# A minibinder against phosphoribosyl-AMP cyclohydrolase

A phenylalanine with several aspartates for neighbours marks our site on bacterial phosphoribosyl-AMP cyclohydrolase, an enzyme of histidine biosynthesis. Every structure and every effect on binding we discuss is computed, not measured.

Target sequence: MRNVKLPSLVALSLTTVFLTGCATAQSQQLQNEAGKVASQSVSPAVVDNQLLYSDVCISEREVVEAQKMWGDGIVRIGSVFSAKGDYKTEAADFIQDMYGYDLSSVLFKPTLAAKVQFRSSFDAALSYFVGDNASYSEDKGFAIKPYTNVKFENVGIINNSCSMAVAMGNYYFSDTKGGETKVEYTFAYVKDKSGKLRIVAHQSSLPYSPS

Starting binder, 72 residues: EKLSDLQMHQVNTYLAVMKIYKKEGNKKKYEKNKEKLIELLKVYLKSPEMFEQVAKESPIGKEVAEEAVAQM

Predicted starting complex, target first:
Amino acid sequence: MRNVKLPSLVALSLTTVFLTGCATAQSQQLQNEAGKVASQSVSPAVVDNQLLYSDVCISEREVVEAQKMWGDGIVRIGSVFSAKGDYKTEAADFIQDMYGYDLSSVLFKPTLAAKVQFRSSFDAALSYFVGDNASYSEDKGFAIKPYTNVKFENVGIINNSCSMAVAMGNYYFSDTKGGETKVEYTFAYVKDKSGKLRIVAHQSSLPYSPS
Amino acid sequence: EKLSDLQMHQVNTYLAVMKIYKKEGNKKKYEKNKEKLIELLKVYLKSPEMFEQVAKESPIGKEVAEEAVAQM
């Protein structure tokens, strides 16, 4: 009886939903108010997450693409420097595009930073990449060596959490004289509101050299 | 009531970026970052103390804080 299922069952369900809807509406109202109160009492960090981050998961392919963009960015800063162009603006763009300094703390220990080891601010990172900052006198500008190629070789990518992905491996920096430097990395990524991967942790070091 | 260290870190990142673009004469990127910072401050600025925290950072910080308040 195809006709009996639709009108009667839907009408009885709607009638039950009306009675359940009254109780459900009251329960939903209480849950909504509890959620509203919980949202109002939640720390500023939770509010910032809804403003700043995507809840779309991070894929391995997206990490590999972000690594490529990072390497190309290093090469481009160096190319602009060699051409006597505005390499400082290029580096500012690079840091703003690749790193999450406008989102959160960024845990950055770059290889060549010895005196101010941790580059926790945008200005500290900029100085590391392009130098010319009296507050960071050790900096010669990593990106204005310059390098002509950066090759990534992942040992692994951990992305089983939607909110963060971690990659570890070696990257190889080619210079203008045919030299290549092997460096170890760890990168941690989050996804911002626009869907772009942002570095929130970056450790970089030379391989251990036993004395 | 004051802005948290994290909120001020975010604000100071934008101010540092804007200072670079202003120095290099890049109006387009300066205004793009100013717009982003204004939207952030419209969410964050809840007290005169918070306004002063931003305004005292630099002339750019004062300008952006004033514009954000004007748009609230």

That phenylalanine is target F122, and the binder's first helix rests T13 and V17 against it. One end of this helix follows the target loop from Y101 to S104, while the other reaches target D86 and D93. The binder's second helix contributes K29 and N33. Each step mutates the parent, meaning the best binder so far.

1. Problem: Briefly, what do Q to S at position 7 and Y to K at position 21 do to binding? Solution: They impair it, by prediction, and the parent stays. Binder Y21, on the first helix, lies against target T89 and D93 and hydrogen-bonds to the latter. Lysine makes a salt bridge to that aspartate but gives up the ring's packing, perhaps a poor trade. Binder position 7 has no lasting contact either way, though we cannot exclude its influence.

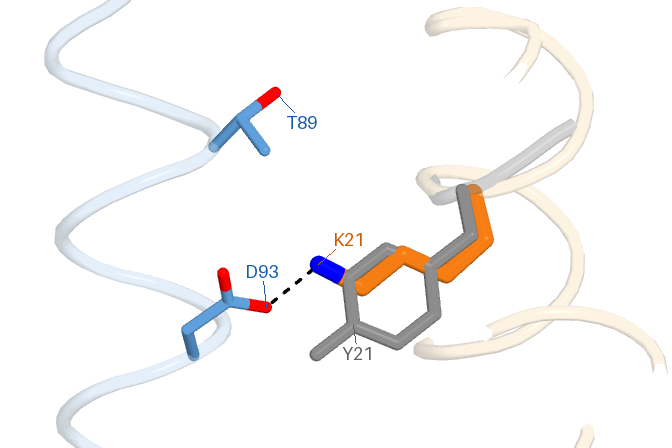
Y to K at position 21 near target T89 and D93, with the old side chain gray, the new one orange and target residues blue. In every panel, a dashed line is a polar contact in that particular model; only those that persist from model to model count as bonds in the text.

2. Problem: Frankly, is L to Q at position 40 good or bad news for binding? Solution: Bad news: predicted binding suffers, so we keep leucine. Binder L40, on the second helix, only grazes target L51. Glutamine holds no contact, and the binder shifts on the target. So faint a contact explains little; leucine may instead help support the binder's fold.

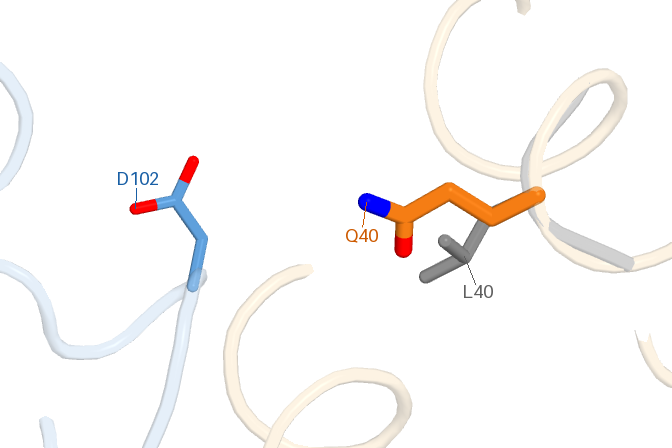
L to Q at position 40, with target D102.

3. Problem: With Q to M at position 7, Y to F at position 14 and L to A at position 40, does the variant bind less or more avidly than the parent? Solution: Less avidly, in the model, and we set it aside. Binder F14 still leans on target D102 but lacks the hydroxyl that hydrogen-bonded to it. Binder M7 and A40 find no steady partner, and the pose moves. Either the lost bond or the lost leucine could be responsible.

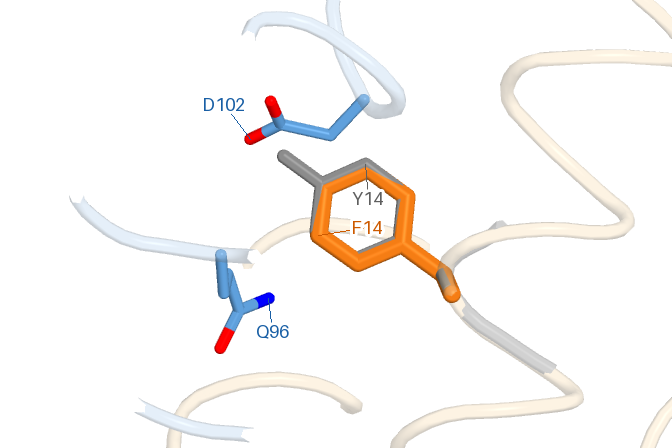
Y to F at position 14, with target Q96 and D102.

4. Problem: What do you predict for target engagement after A to S at position 16? Solution: Probably no real change, so the parent stands. Binder A16, on the first helix, brushes target F122 and D123. Serine hydrogen-bonds to that aspartate, but the binder shifts and its I20 leaves target L126. Gain and loss may cancel.

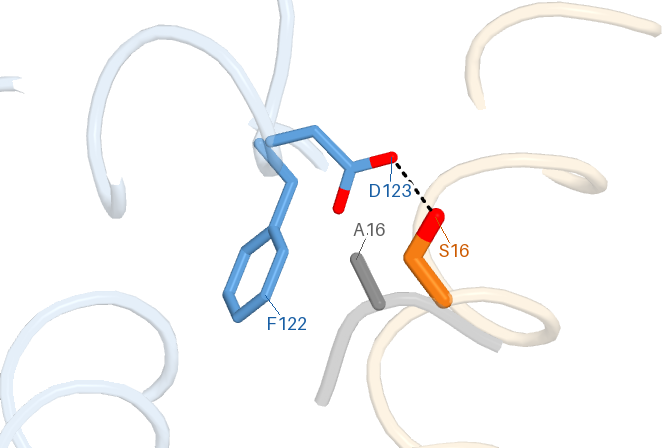
A to S at position 16, with target F122 and D123.

5. Problem: In short, how do L to S at position 6, T to I at position 13 and V to M at position 17 affect binding? Solution: They are predicted to impair it severely, and none is kept. In the parent, binder L6 touches target S104, binder T13 hydrogen-bonds to the backbone of target Y101, and binder V17 nestles against target Q96 and F122. The variant cannot be placed reliably, so we can only infer: isoleucine lacks threonine's hydroxyl, methionine may crowd valine's space, and serine offers less surface than leucine.

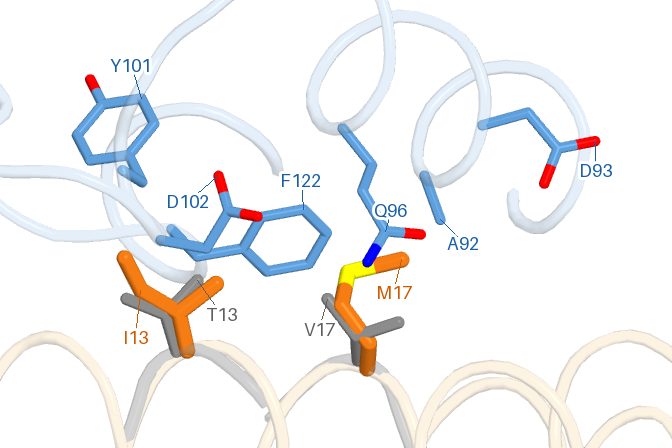
T to I at position 13 and V to M at position 17, with target Q96, Y101, D102 and F122.

6. Problem: Are I to D at position 20, Y to T at position 21 and K to H at position 29 good or bad news? Solution: Very bad news: computed binding falls sharply, and the parent remains. Binder I20 covers target A92 and L126, while binder Y21 and K29 both hold target D93. No trustworthy arrangement emerges for the variant. Plausibly, aspartate is unwelcome on a nonpolar patch amid acidic residues, and the shorter threonine and histidine cannot replace the hydrogen bond and salt bridge.

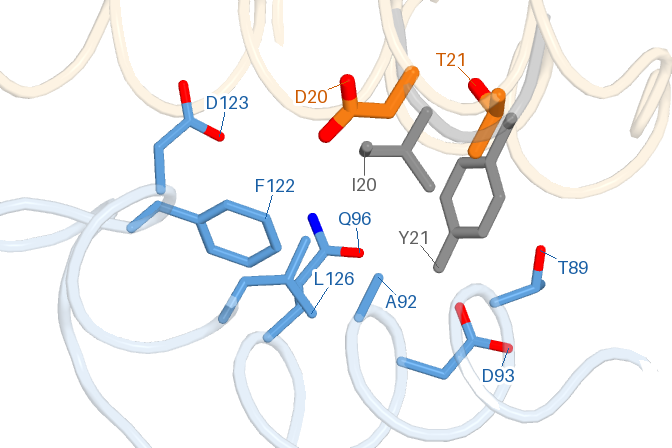
I to D at position 20 and Y to T at position 21, with target T89, A92, D93 and L126.

7. Problem: Can you tell me whether Q to M at position 10 with A to H at position 16 binds less or more avidly than the parent? Solution: Less avidly, by prediction, so both are dropped. Binder Q10 hydrogen-bonds to the backbone of target D102 and L103; methionine loses those bonds and lies against both residues and target L52. Binder H16 presses on target D123 and hydrogen-bonds to it. Lost backbone bonds or histidine's bulk may cost something, but the contacts do not settle it.

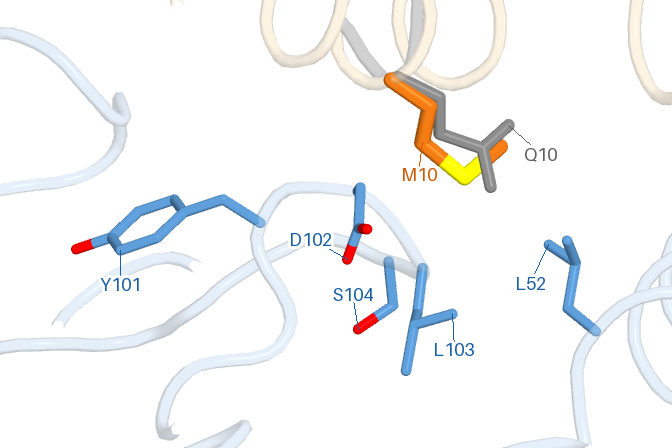
Q to M at position 10, with target L52, D102 and L103.

8. Problem: What consequence do you expect from E to Q at position 24? Solution: Probably stronger engagement, and this variant becomes the parent. Binder E24, late in the first helix, holds a negative charge beside target D86. Glutamine is similar in size but neutral, and it hydrogen-bonds to that aspartate while touching target K88. Binder Y21 also gains a hydrogen bond to target Q96, though some packing is lost elsewhere. This lone mutation earns the credit, most likely by turning repulsion into attraction.

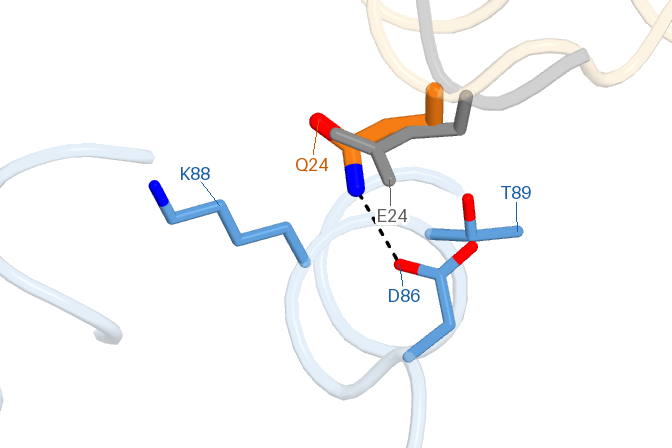
E to Q at position 24, with target D86, K88 and T89.

9. Problem: Briefly, L to S at position 6 with K to Y at position 29, and binding? Solution: They greatly impair it in the model, and we retain the parent. Binder S6 loses leucine's contact with target S104. Binder Y29 still touches target D93 but cannot form lysine's salt bridge, and binder Q24 lets go of target D86 and K88. Removing a positive charge from beside this acidic surface is a likely cause, though the mutations are not separated.

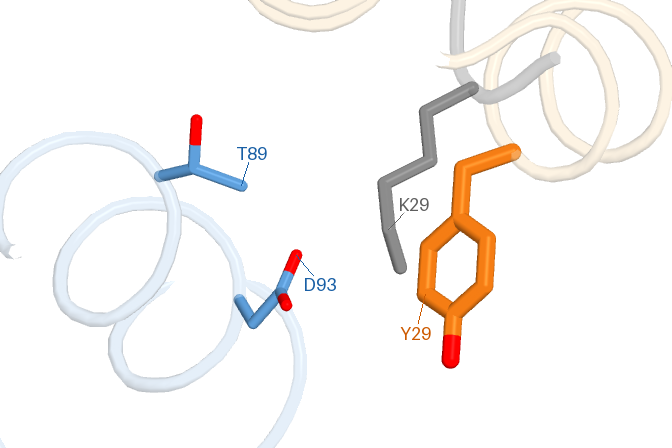
K to Y at position 29, with target T89 and D93.

10. Problem: Honestly, are I to F at position 20, Q to K at position 24 and G to A at position 61 good or bad news? Solution: Good news: predicted binding rises, and all three enter the parent. Where binder I20 touched target F122 and L126, phenylalanine spreads across target K88, T89, A92 and L126. Binder K24 forms a salt bridge with target D86 in place of glutamine's hydrogen bond. Binder A61, in the fourth helix, makes no steady contact. Broader packing and matched charges may together outweigh the contacts that binder Y21 loses.

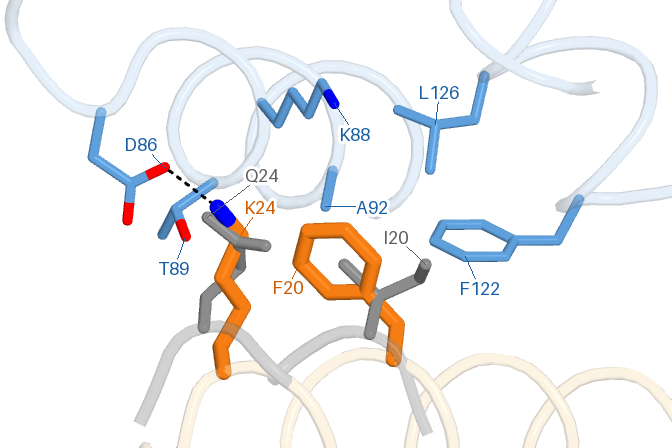
I to F at position 20 and Q to K at position 24, with target D86, K88, T89, A92 and L126.

11. Problem: Does a variant with Q to I at position 10 and K to E at position 23 bind less or more avidly than the parent? Solution: More avidly, as computed, and both are carried forward. Binder I10 rests on target D102 and L103, giving up glutamine's backbone hydrogen bond, and binder Y14 loses its hydrogen bond to target D102. Binder position 23 has no stable partner before or after. Isoleucine may fit the loop well, but the contacts alone do not explain the gain.

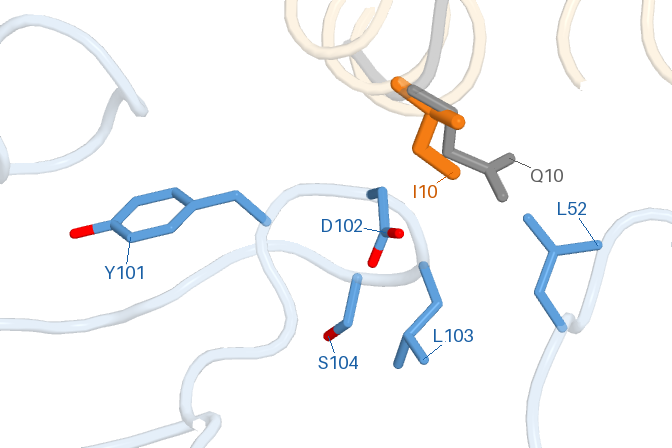
Q to I at position 10, with target L52, D102 and L103.

12. Problem: What do you predict from F to Y at position 20 and K to Y at position 29? Solution: Probably much weaker engagement, so the parent is unchanged. Binder Y20 keeps target A92 and L126 but exchanges packing for backbone hydrogen bonds at target K88 and T89. Binder Y29 again forfeits the salt bridge to target D93. Step 9 shares that mutation and the large drop, which points to the lysine without clearing the new hydroxyl at position 20.

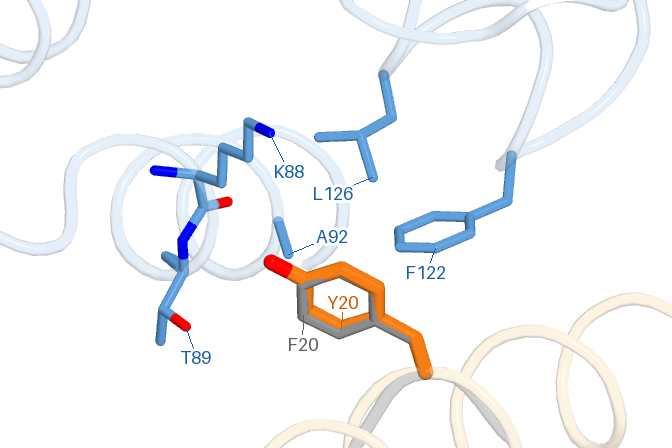
F to Y at position 20, with target K88, T89, A92 and L126.

13. Problem: In short, what do A to V at position 16 and L to K at position 40 do to binding? Solution: They are expected to impair it, and neither stays. Binder V16 sits more firmly on target D123 than alanine did, while binder position 40 swaps a glancing contact with target L52 for one with target D102. The pose shifts, as it did whenever this leucine was replaced before. That suggests a structural role, although valine may contribute.

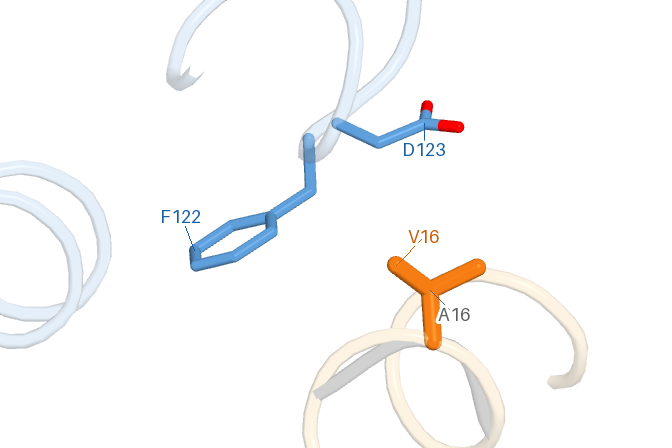
A to V at position 16, with target F122 and D123.

14. Problem: Frankly, is N to M at position 33 good or bad news? Solution: Neutral news: predicted binding is about the same, and the parent keeps asparagine. Binder N33 hydrogen-bonds to target Q96, which methionine merely skims. Binder Y21 picks up a hydrogen bond to that same glutamine, perhaps compensating.

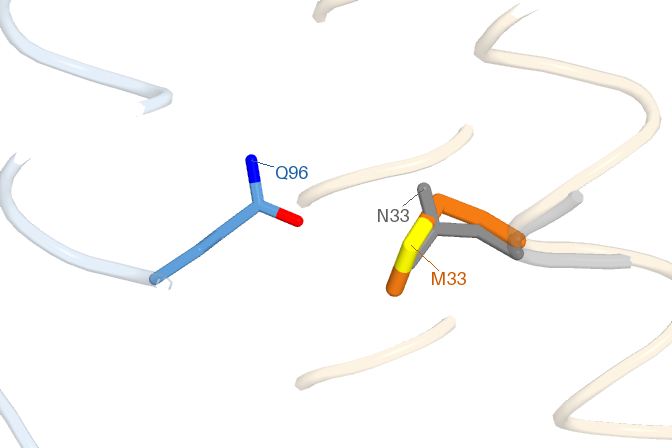
N to M at position 33, with target Q96.

15. Problem: With I to H at position 10, Y to W at position 21 and K to I at position 24, is binding less or more avid? Solution: Far less avid, by prediction, and we discard the variant. Binder H10 keeps isoleucine's contacts and adds a hydrogen bond to the backbone of target L103. Binder W21 covers target T89, A92 and D93 without tyrosine's hydrogen bond, binder I24 loses the salt bridge to target D86, and the pose moves. Extra packing apparently cannot repay the loss of polar partners for these aspartates.

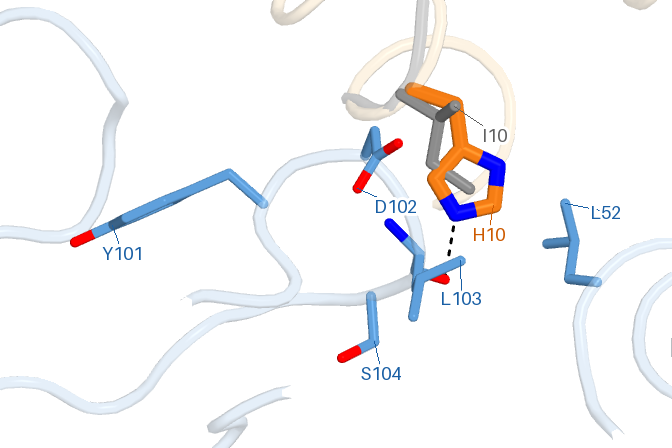
I to H at position 10, with target L52, D102 and L103.

16. Problem: How should engagement respond to I to L at position 10, K to Y at position 24 and Y to T at position 44? Solution: It probably weakens, so the parent holds. Binder L10 touches the same target residues as isoleucine, and binder T44, on the second helix, gains only faint contact with target V47 and D48. Binder Y24 leans on target K88 and abandons the salt bridge to target D86, the likeliest cost among the three mutations.

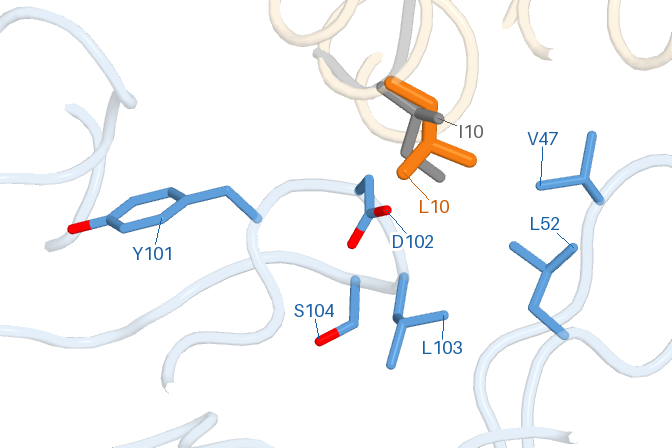
I to L at position 10, with target L52, D102 and L103.

The best design is the one from step 11, which differs from the start by I10, F20, E23, K24 and A61. It is predicted to bind far better than the starting binder, with a confidently modelled interface.

Final sequence: EKLSDLQMHIVNTYLAVMKFYKEKGNKKKYEKNKEKLIELLKVYLKSPEMFEQVAKESPIAKEVAEEAVAQM

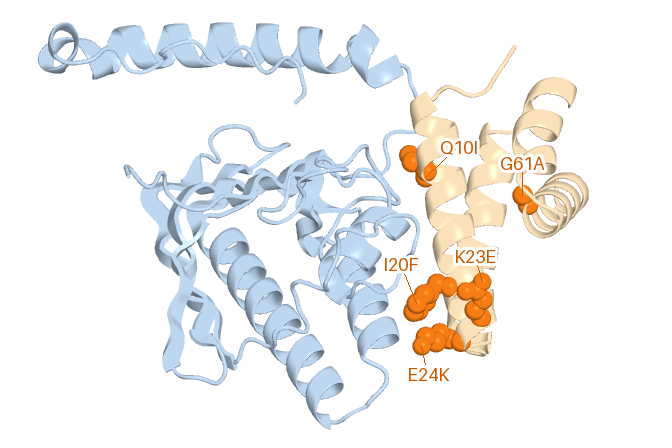
The whole final complex, with the target pale blue, the binder pale orange and side chains that differ from the start as orange spheres.

So what does this target want? The predictions favor partners for its aspartates: binder K24 for target D86, and binder K29 and Y21 for target D93. The cleanest evidence is the gain from removing the negative charge at binder position 24; most other preferences come from mutations made together. The predictions also favor phenylalanine at binder position 20, over target A92 and L126, and isoleucine at position 10, against target D102 and L103.

Along the target loop, the favored binder keeps L6 and Y14 for packing and H9 and T13 for backbone hydrogen bonds, with its compact V17 against target F122. Binder position 16 accepts small alanine or serine, and position 33 accepts asparagine or methionine. The predictions argue against acidic side chains at binder positions 20 and 24, against trading the aspartates' partners for packing alone, and against replacing binder L40, however lightly it touches the target.